User: The target is tail completion protein gp17 from an unclassified Sphingomonas.

Target sequence: MIEPKLYARLSTLCPNVYPNVAPANYKTPCAVYQCLETETFNTLDGYSNDSFVTFQISISSTVYREASNLARSIRNSLRDWQEDGVHAASWLNEVVAVDDTEDVTLHRIMLFFKFFTTD

Starting minibinder: SRLRITMRDPESPFGRAAAERLLRAAGYDVPSLEGLPRRILSEDRDSIDVELDGGRLTMRLDRRANRAVLVIRPN

Backbone model:
């Protein structure tokens, strides 16, 4: 199971890490991770425990440099990530949003990674 | 009162889906953005406007940087 391992690794880099959605009064910087897609493998002998899983990791901060530095740290950490059950990582894309519809500007950086994993 | 979204790879389905989710969370009933980058290029333009209920969405391509910038402005 990759999600607990991802949580543990993100928590070494960011004090506020949440699955799926941040609470209404979250503190910044925060990182929210969400599984977007799972691709399982079938072999000639049937289903294996191997899969590709795609995650979105969303970083939010009111300070651009803080969000940017954290995104770089997370990307570098996940690129080289190998441990039991996590074999490879590919950085797929990055989306940056600046939301200034309220009094405080919010900077959000979304990273997309695909992992090769075994449960 | 606006939202600005920059996508590193305009043809990526994950980035496109994230942009659509951000716009919907901001209250816009946005159609699929699939094909807009290709349409901008095929029409030999820099950008395209999409009229939404409650606002206007502009997608602009920066071909040199392989990026798309979306800006939504309320009516």
């Amino acid at each position: 199971m990759i999600e607990p391992k991802l949580y543990a690794r993100l928590s070494t880099l960011c004090p506020n890490v949440y699955p799926n959605v941040a609470p209404a009064n979250y503190k910044t910087p925060c990182a929210v991770y969400q599984c977007l897609e799972t691709e399982t493998f079938n072999t000639l002998d049937g289903y294996s425990n191997d899969s590709f899983v795609t995650f979105q990791i969303s970083i939010s901060s009111t300070v651009y440099r803080e969000a940017s530095n954290l995104a770089r740290s997370i990307r570098n950490s996940l690129r080289d990530w190998q441990e039991d059950g996590v074999h490879a990582a590919s950085w797929l894309n990055e989306v940056v949003a600046v939301d200034d519809t309220e009094d405080v500007t919010l900077h959000r950086i979304m990273l997309f990674f695909k992992f090769f994993t075994t449960d | 009162s606006r939202l600005r979204i920059t996508m590193r790879d305009p043809e990526s389905p994950f980035g496109r889906a994230a942009a659509e989710r951000l716009l919907r969370a901001a209250g816009y009933d946005v159609p699929s953005l699939e094909g807009l980058p290709r349409r901008i290029l095929s029409e030999d333009r820099d950008s395209i406007d999409v009229e939404l209920d409650g606002g206007r969405l502009t997608m602009r391509l920066d071909r040199r940087a392989n990026r798309a910038v979306l800006v939504i402005r309320p009516n």

Model: All structures and effects on binding here are computed rather than measured, reflecting how a structure prediction model judges the interface.

User: What does p.Leu22Ser do to the binder?

Model: The predicted effect is negative. Leu22, in the binder's first helix, rests against target Met110, whereas the serine mutant cannot be placed reliably on the target. Serine is probably too short to maintain that contact. The starting design remains the current lead.

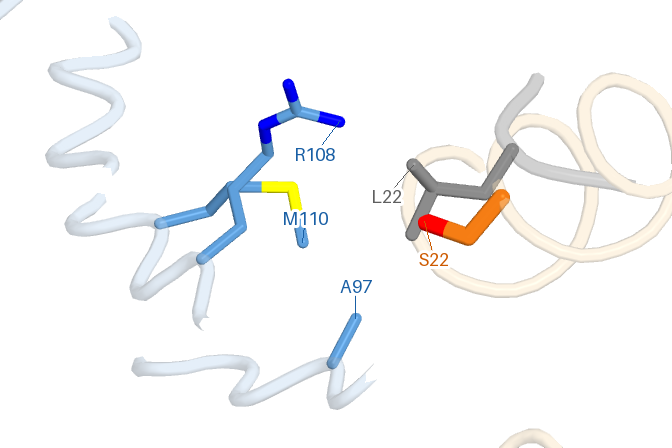
p.Leu22Ser near target Ala97, Arg108 and Met110, with the old side chain gray, the new one orange and target residues blue. These views use one predicted model apiece and draw its polar contacts as dashes; some don't hold up in repeat predictions, and the text doesn't count them.

User: What about p.Arg8Tyr with p.Leu22Trp?

Model: Together they bring a large predicted loss. Arg8, on the binder's first strand, lies against target Trp91 and Glu94 and pairs with the Glu94 backbone. With aromatic rings replacing it and Leu22, no dependable binding arrangement emerges. Bulk may be the problem, but neither replacement can be blamed alone.

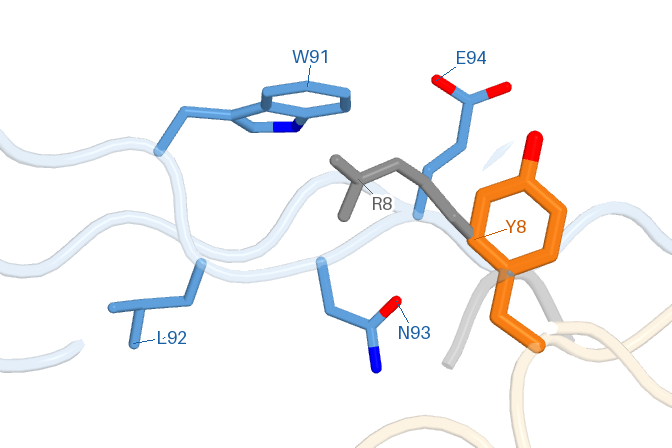
p.Arg8Tyr, overlaid on the earlier design's pose, beside target Trp91, Asn93 and Glu94.

User: How does p.Phe14Tyr fare?

Model: It gives a predicted gain and becomes the current lead. This first-helix ring still sits against target Thr54, Leu92 and Phe112, and its new hydroxyl hydrogen-bonds to target Glu37. Tyrosine seems to suit a mostly nonpolar patch with an acidic edge.

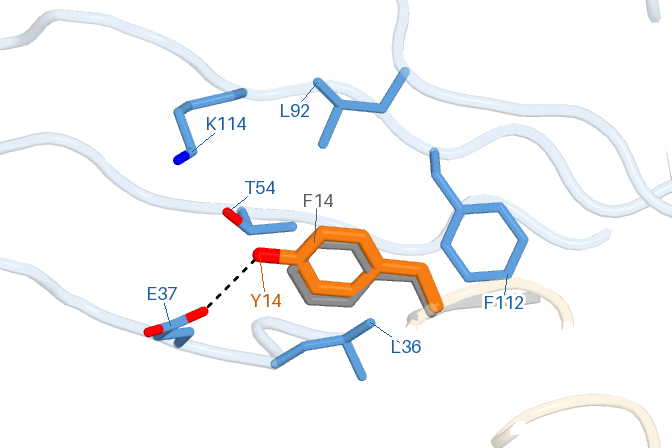
p.Phe14Tyr among target Glu37, Thr54, Leu92 and Phe112.

User: And p.Arg4Leu?

Model: The result is a predicted loss. This first-strand position keeps its backbone hydrogen bond with target Val98, and leucine adds side-chain contact there, while binder Tyr14 reaches target Leu36. These added contacts do not explain the decline.

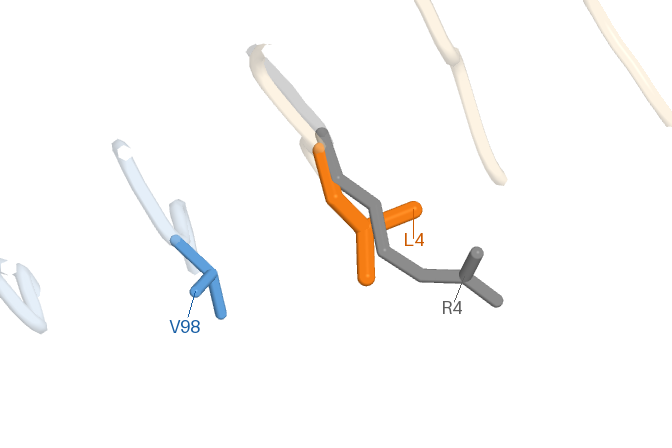
p.Arg4Leu beside target Val98.

User: What happens with p.Ser12Thr?

Model: Its predicted effect is negative. In the binder loop before the first helix, both serine and threonine hydrogen-bond to target Asn93. The extra methyl group may fit the loop poorly, though the contacts show no cause.

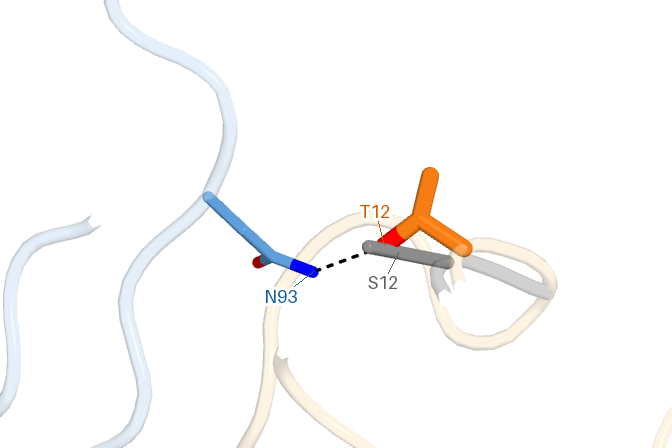
p.Ser12Thr next to target Asn93.

User: How about p.Ala18Val?

Model: A loss is predicted. Alanine, in the first helix, only grazes target Met110 and Phe112, while valine presses against both. Binder Tyr14 gains contact with target Leu36, and a backbone hydrogen bond to target Asn93 passes from binder Arg8 to Asp9. However, binder Leu22 loses Met110, suggesting that the branched side chain shifts how the helix sits.

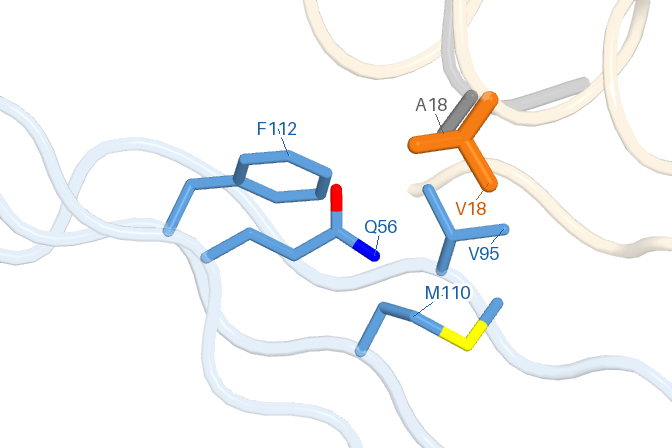
p.Ala18Val facing target Met110 and Phe112.

User: What if p.Tyr14Arg is combined with p.Gly15Phe?

Model: The predicted effect is strongly negative, and the mutant's placement is uncertain. Arginine removes the tyrosine that links target Glu37 with the nonpolar patch, and phenylalanine puts a ring where the helix's Gly15 skims target Asn93 and Val95. Lost packing, crowding or both could be responsible.

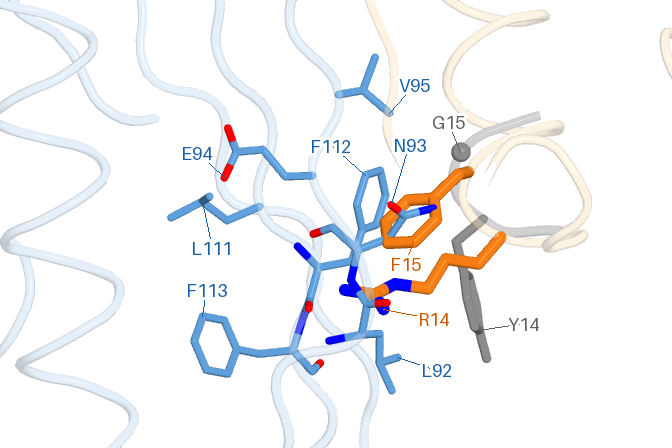
p.Tyr14Arg and p.Gly15Phe, overlaid on the earlier design's pose, near target Leu92, Asn93, Val95 and Phe112.

User: What does p.Arg4Glu do?

Model: It produces a predicted loss. The backbone bond with target Val98 survives, and binder Ser12 settles against target Asn93. Since leucine also falls short here, arginine's positive charge may help near this acidic stretch of the target, although no direct contact shows it.

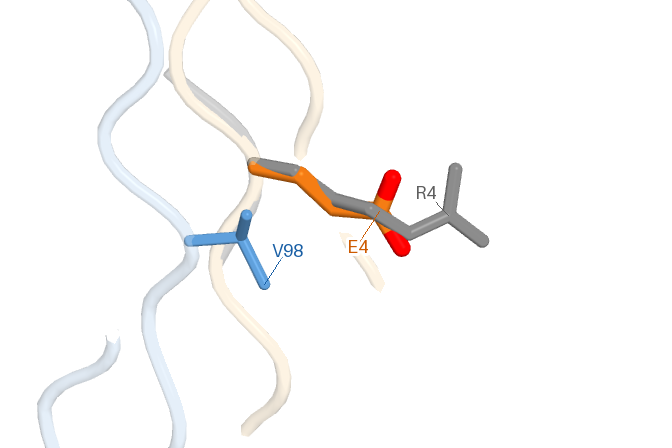
p.Arg4Glu beside target Val98.

User: And p.Val69Thr?

Model: The predicted effect is neutral, so the current lead keeps valine. Neither of these similarly shaped residues, on the binder's fourth strand, touches the target consistently.

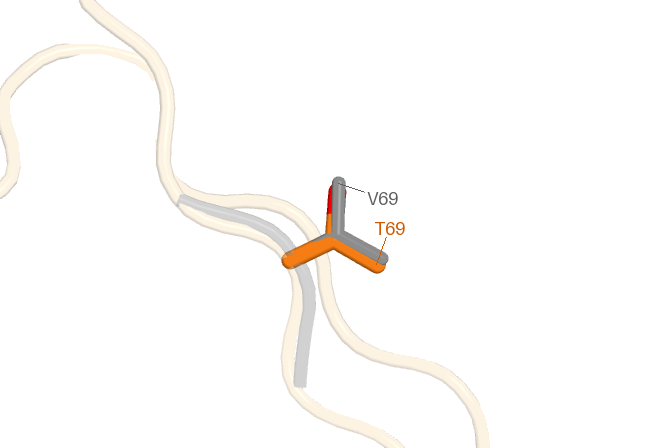
p.Val69Thr, with no target residue close enough to draw.

User: How do p.Leu3Thr and p.Leu22Phe fare together?

Model: This mutant shows a predicted loss. On the first strand, Leu3 leans on target Asp99, but threonine hardly reaches it. Phenylalanine leaves target Met110 for Ala97, Asp99 and Arg108. Binder Ile5 and Ala18 gain contacts with target Ala97 and Phe112, respectively, apparently without compensating. Either replacement could carry the cost.

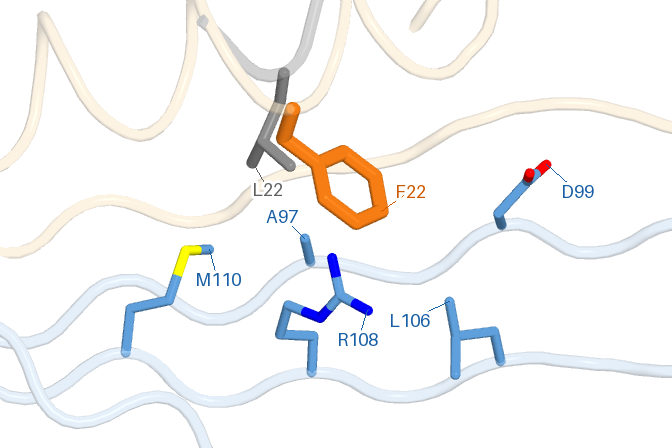
p.Leu22Phe among target Ala97, Asp99, Arg108 and Met110.

User: What about p.Ser12Asn?

Model: The predicted effect is positive, and Asn12 joins Tyr14 in the current lead. Where serine hydrogen-bonds to target Asn93, asparagine nestles against that residue and bonds to the backbone of target Leu92. Its amide plausibly offers reach that serine and threonine lack.

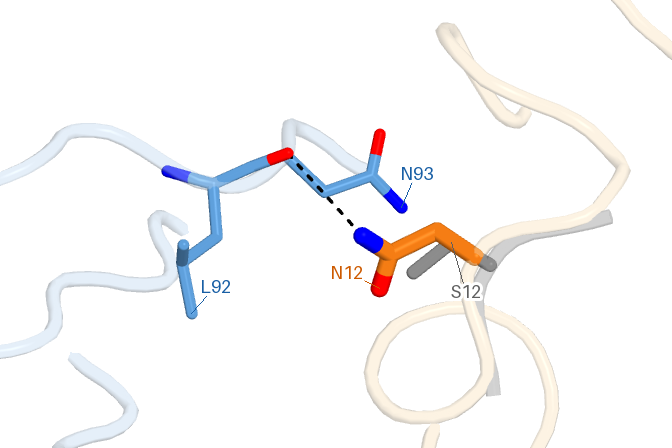
p.Ser12Asn beside target Leu92 and Asn93.

User: What comes of p.Arg21Gln with p.Leu41Ala?

Model: They yield a predicted gain, and both are carried forward. Arg21, in the first helix, hydrogen-bonds to target Gln56, whereas glutamine makes no lasting contact. Position 41, in the second helix, has none before or after. Binder Tyr14 picks up target Leu36, while binder Asn12 loses its bond to the Leu92 backbone. These changes do not clearly explain the gain, and neither replacement can be credited separately.

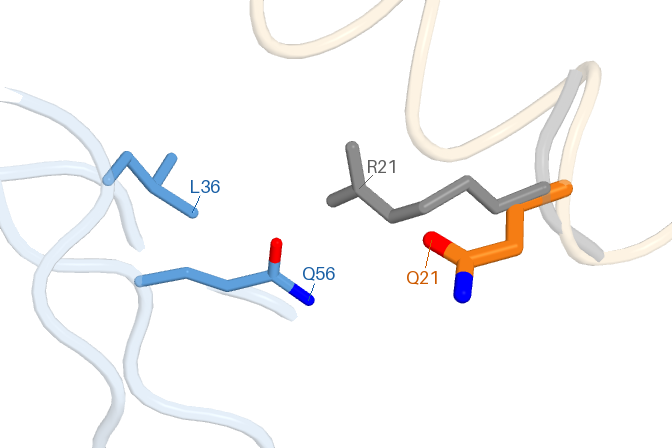
p.Arg21Gln near target Leu36 and Gln56.

User: How does p.Arg8Ser compare?

Model: A gain is predicted, making this mutant the current lead. Serine gives up arginine's packing against target Trp91 and Glu94, and binder positions 8 and 12 lose hydrogen bonds to target Asn93. It keeps the backbone pairing with Glu94, however, and adds a side-chain bond to that same backbone. The small hydroxyl may help secure the end of the paired strand.

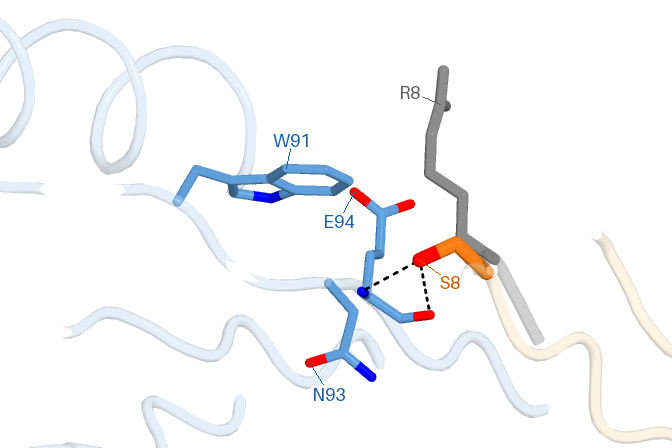
p.Arg8Ser alongside target Trp91, Asn93 and Glu94.

User: And p.Leu22Glu?

Model: Essentially no change is predicted, so leucine stays. Glutamate retains contact with target Met110, adds Ala97 and forms a salt bridge with Arg108. Binder Ile5 also meets Ala97, and binder Ala18 meets target Phe112. The cost of partly burying a charge may cancel these additions.

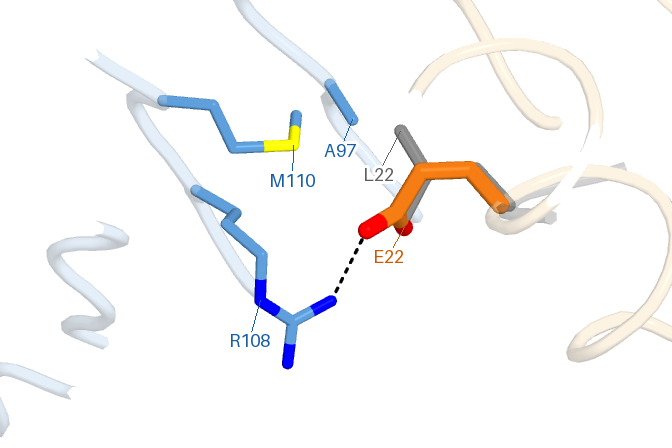
p.Leu22Glu near target Ala97, Arg108 and Met110.

User: What about p.Arg2Asn plus p.Ile5Leu?

Model: The pair's predicted effect is negative. In the first strand, Arg2 makes backbone bonds with target Asp100 and Thr101, but asparagine keeps only the Asp100 pairing. Position 5 brushes target Val95 through Ala97 either way. Binder Ala18 gains target Phe112, while binder Tyr14 loses target Leu36. Shortened strand pairing is a possible cause, though the replacements are not separated.

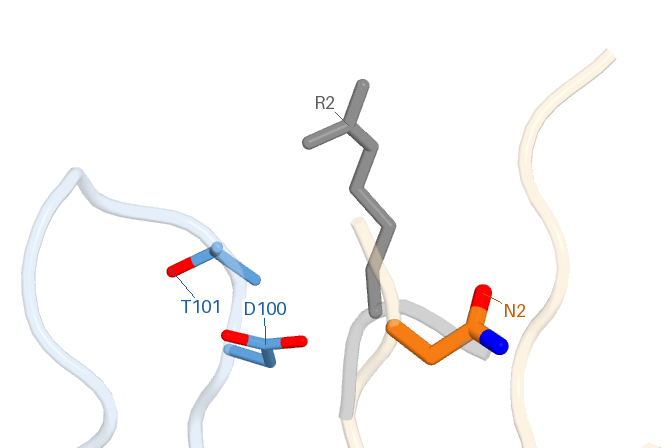
p.Arg2Asn beside target Asp100 and Thr101.

User: What does p.Gly15Ser do?

Model: It causes a large predicted loss. Glycine lightly touches target Asn93, Val95 and Phe112. Serine hydrogen-bonds to Asn93, but binder Asn12 stops resting on that residue, and binder Ala18 now presses on target Val95, Met110 and Phe112. Even a small side chain here may force the helix and loop to reseat.

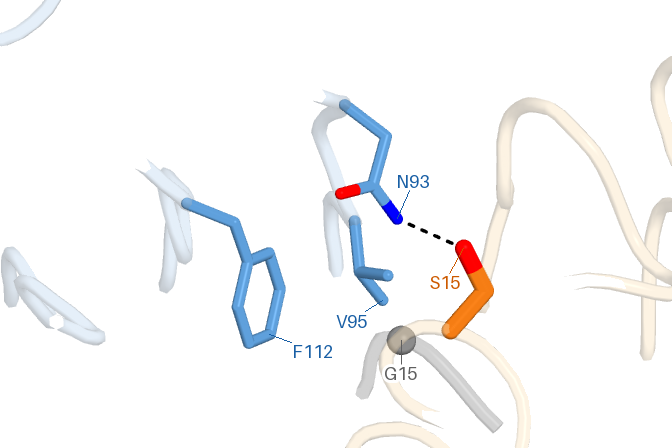
p.Gly15Ser facing target Asn93, Val95 and Phe112.

User: Which design is best overall?

Model: The current lead, carrying p.Arg8Ser, p.Ser12Asn, p.Phe14Tyr, p.Arg21Gln and p.Leu41Ala, shows a large predicted gain over the start, with a confidently modelled interface.

Its sequence: SRLRITMSDPENPYGRAAAEQLLRAAGYDVPSLEGLPRRIASEDRDSIDVELDGGRLTMRLDRRANRAVLVIRPN

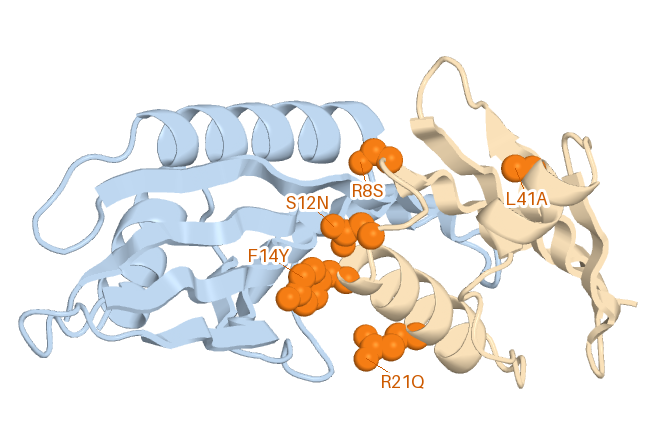
The whole final complex, with the target pale blue, the binder pale orange and side chains that differ from the start as orange spheres.

User: What does this target want from a binder?

Model: The predictions favor a binder strand whose positions 2, 4, 6 and 8 pair with the target backbone between Glu94 and Thr101, with binder Leu3 against target Asp99 and binder Met7 against target Val95. Arginine is preferred at binder position 4, serine at 8 and asparagine at 12.

On the binder's helix, they favor Tyr14, covering target Leu36, Thr54, Leu92 and Phe112 while bonding to Glu37, and a side chain at 22 that reaches target Met110, as leucine and glutamate do.

They argue against enlarging binder Gly15 or Ala18, putting threonine at 12 or shrinking 22 to serine. Aromatic rings at 22 also look unfavorable, though they appear only alongside other replacements. Extra contacts alone do not ensure a predicted gain, particularly when they displace existing ones.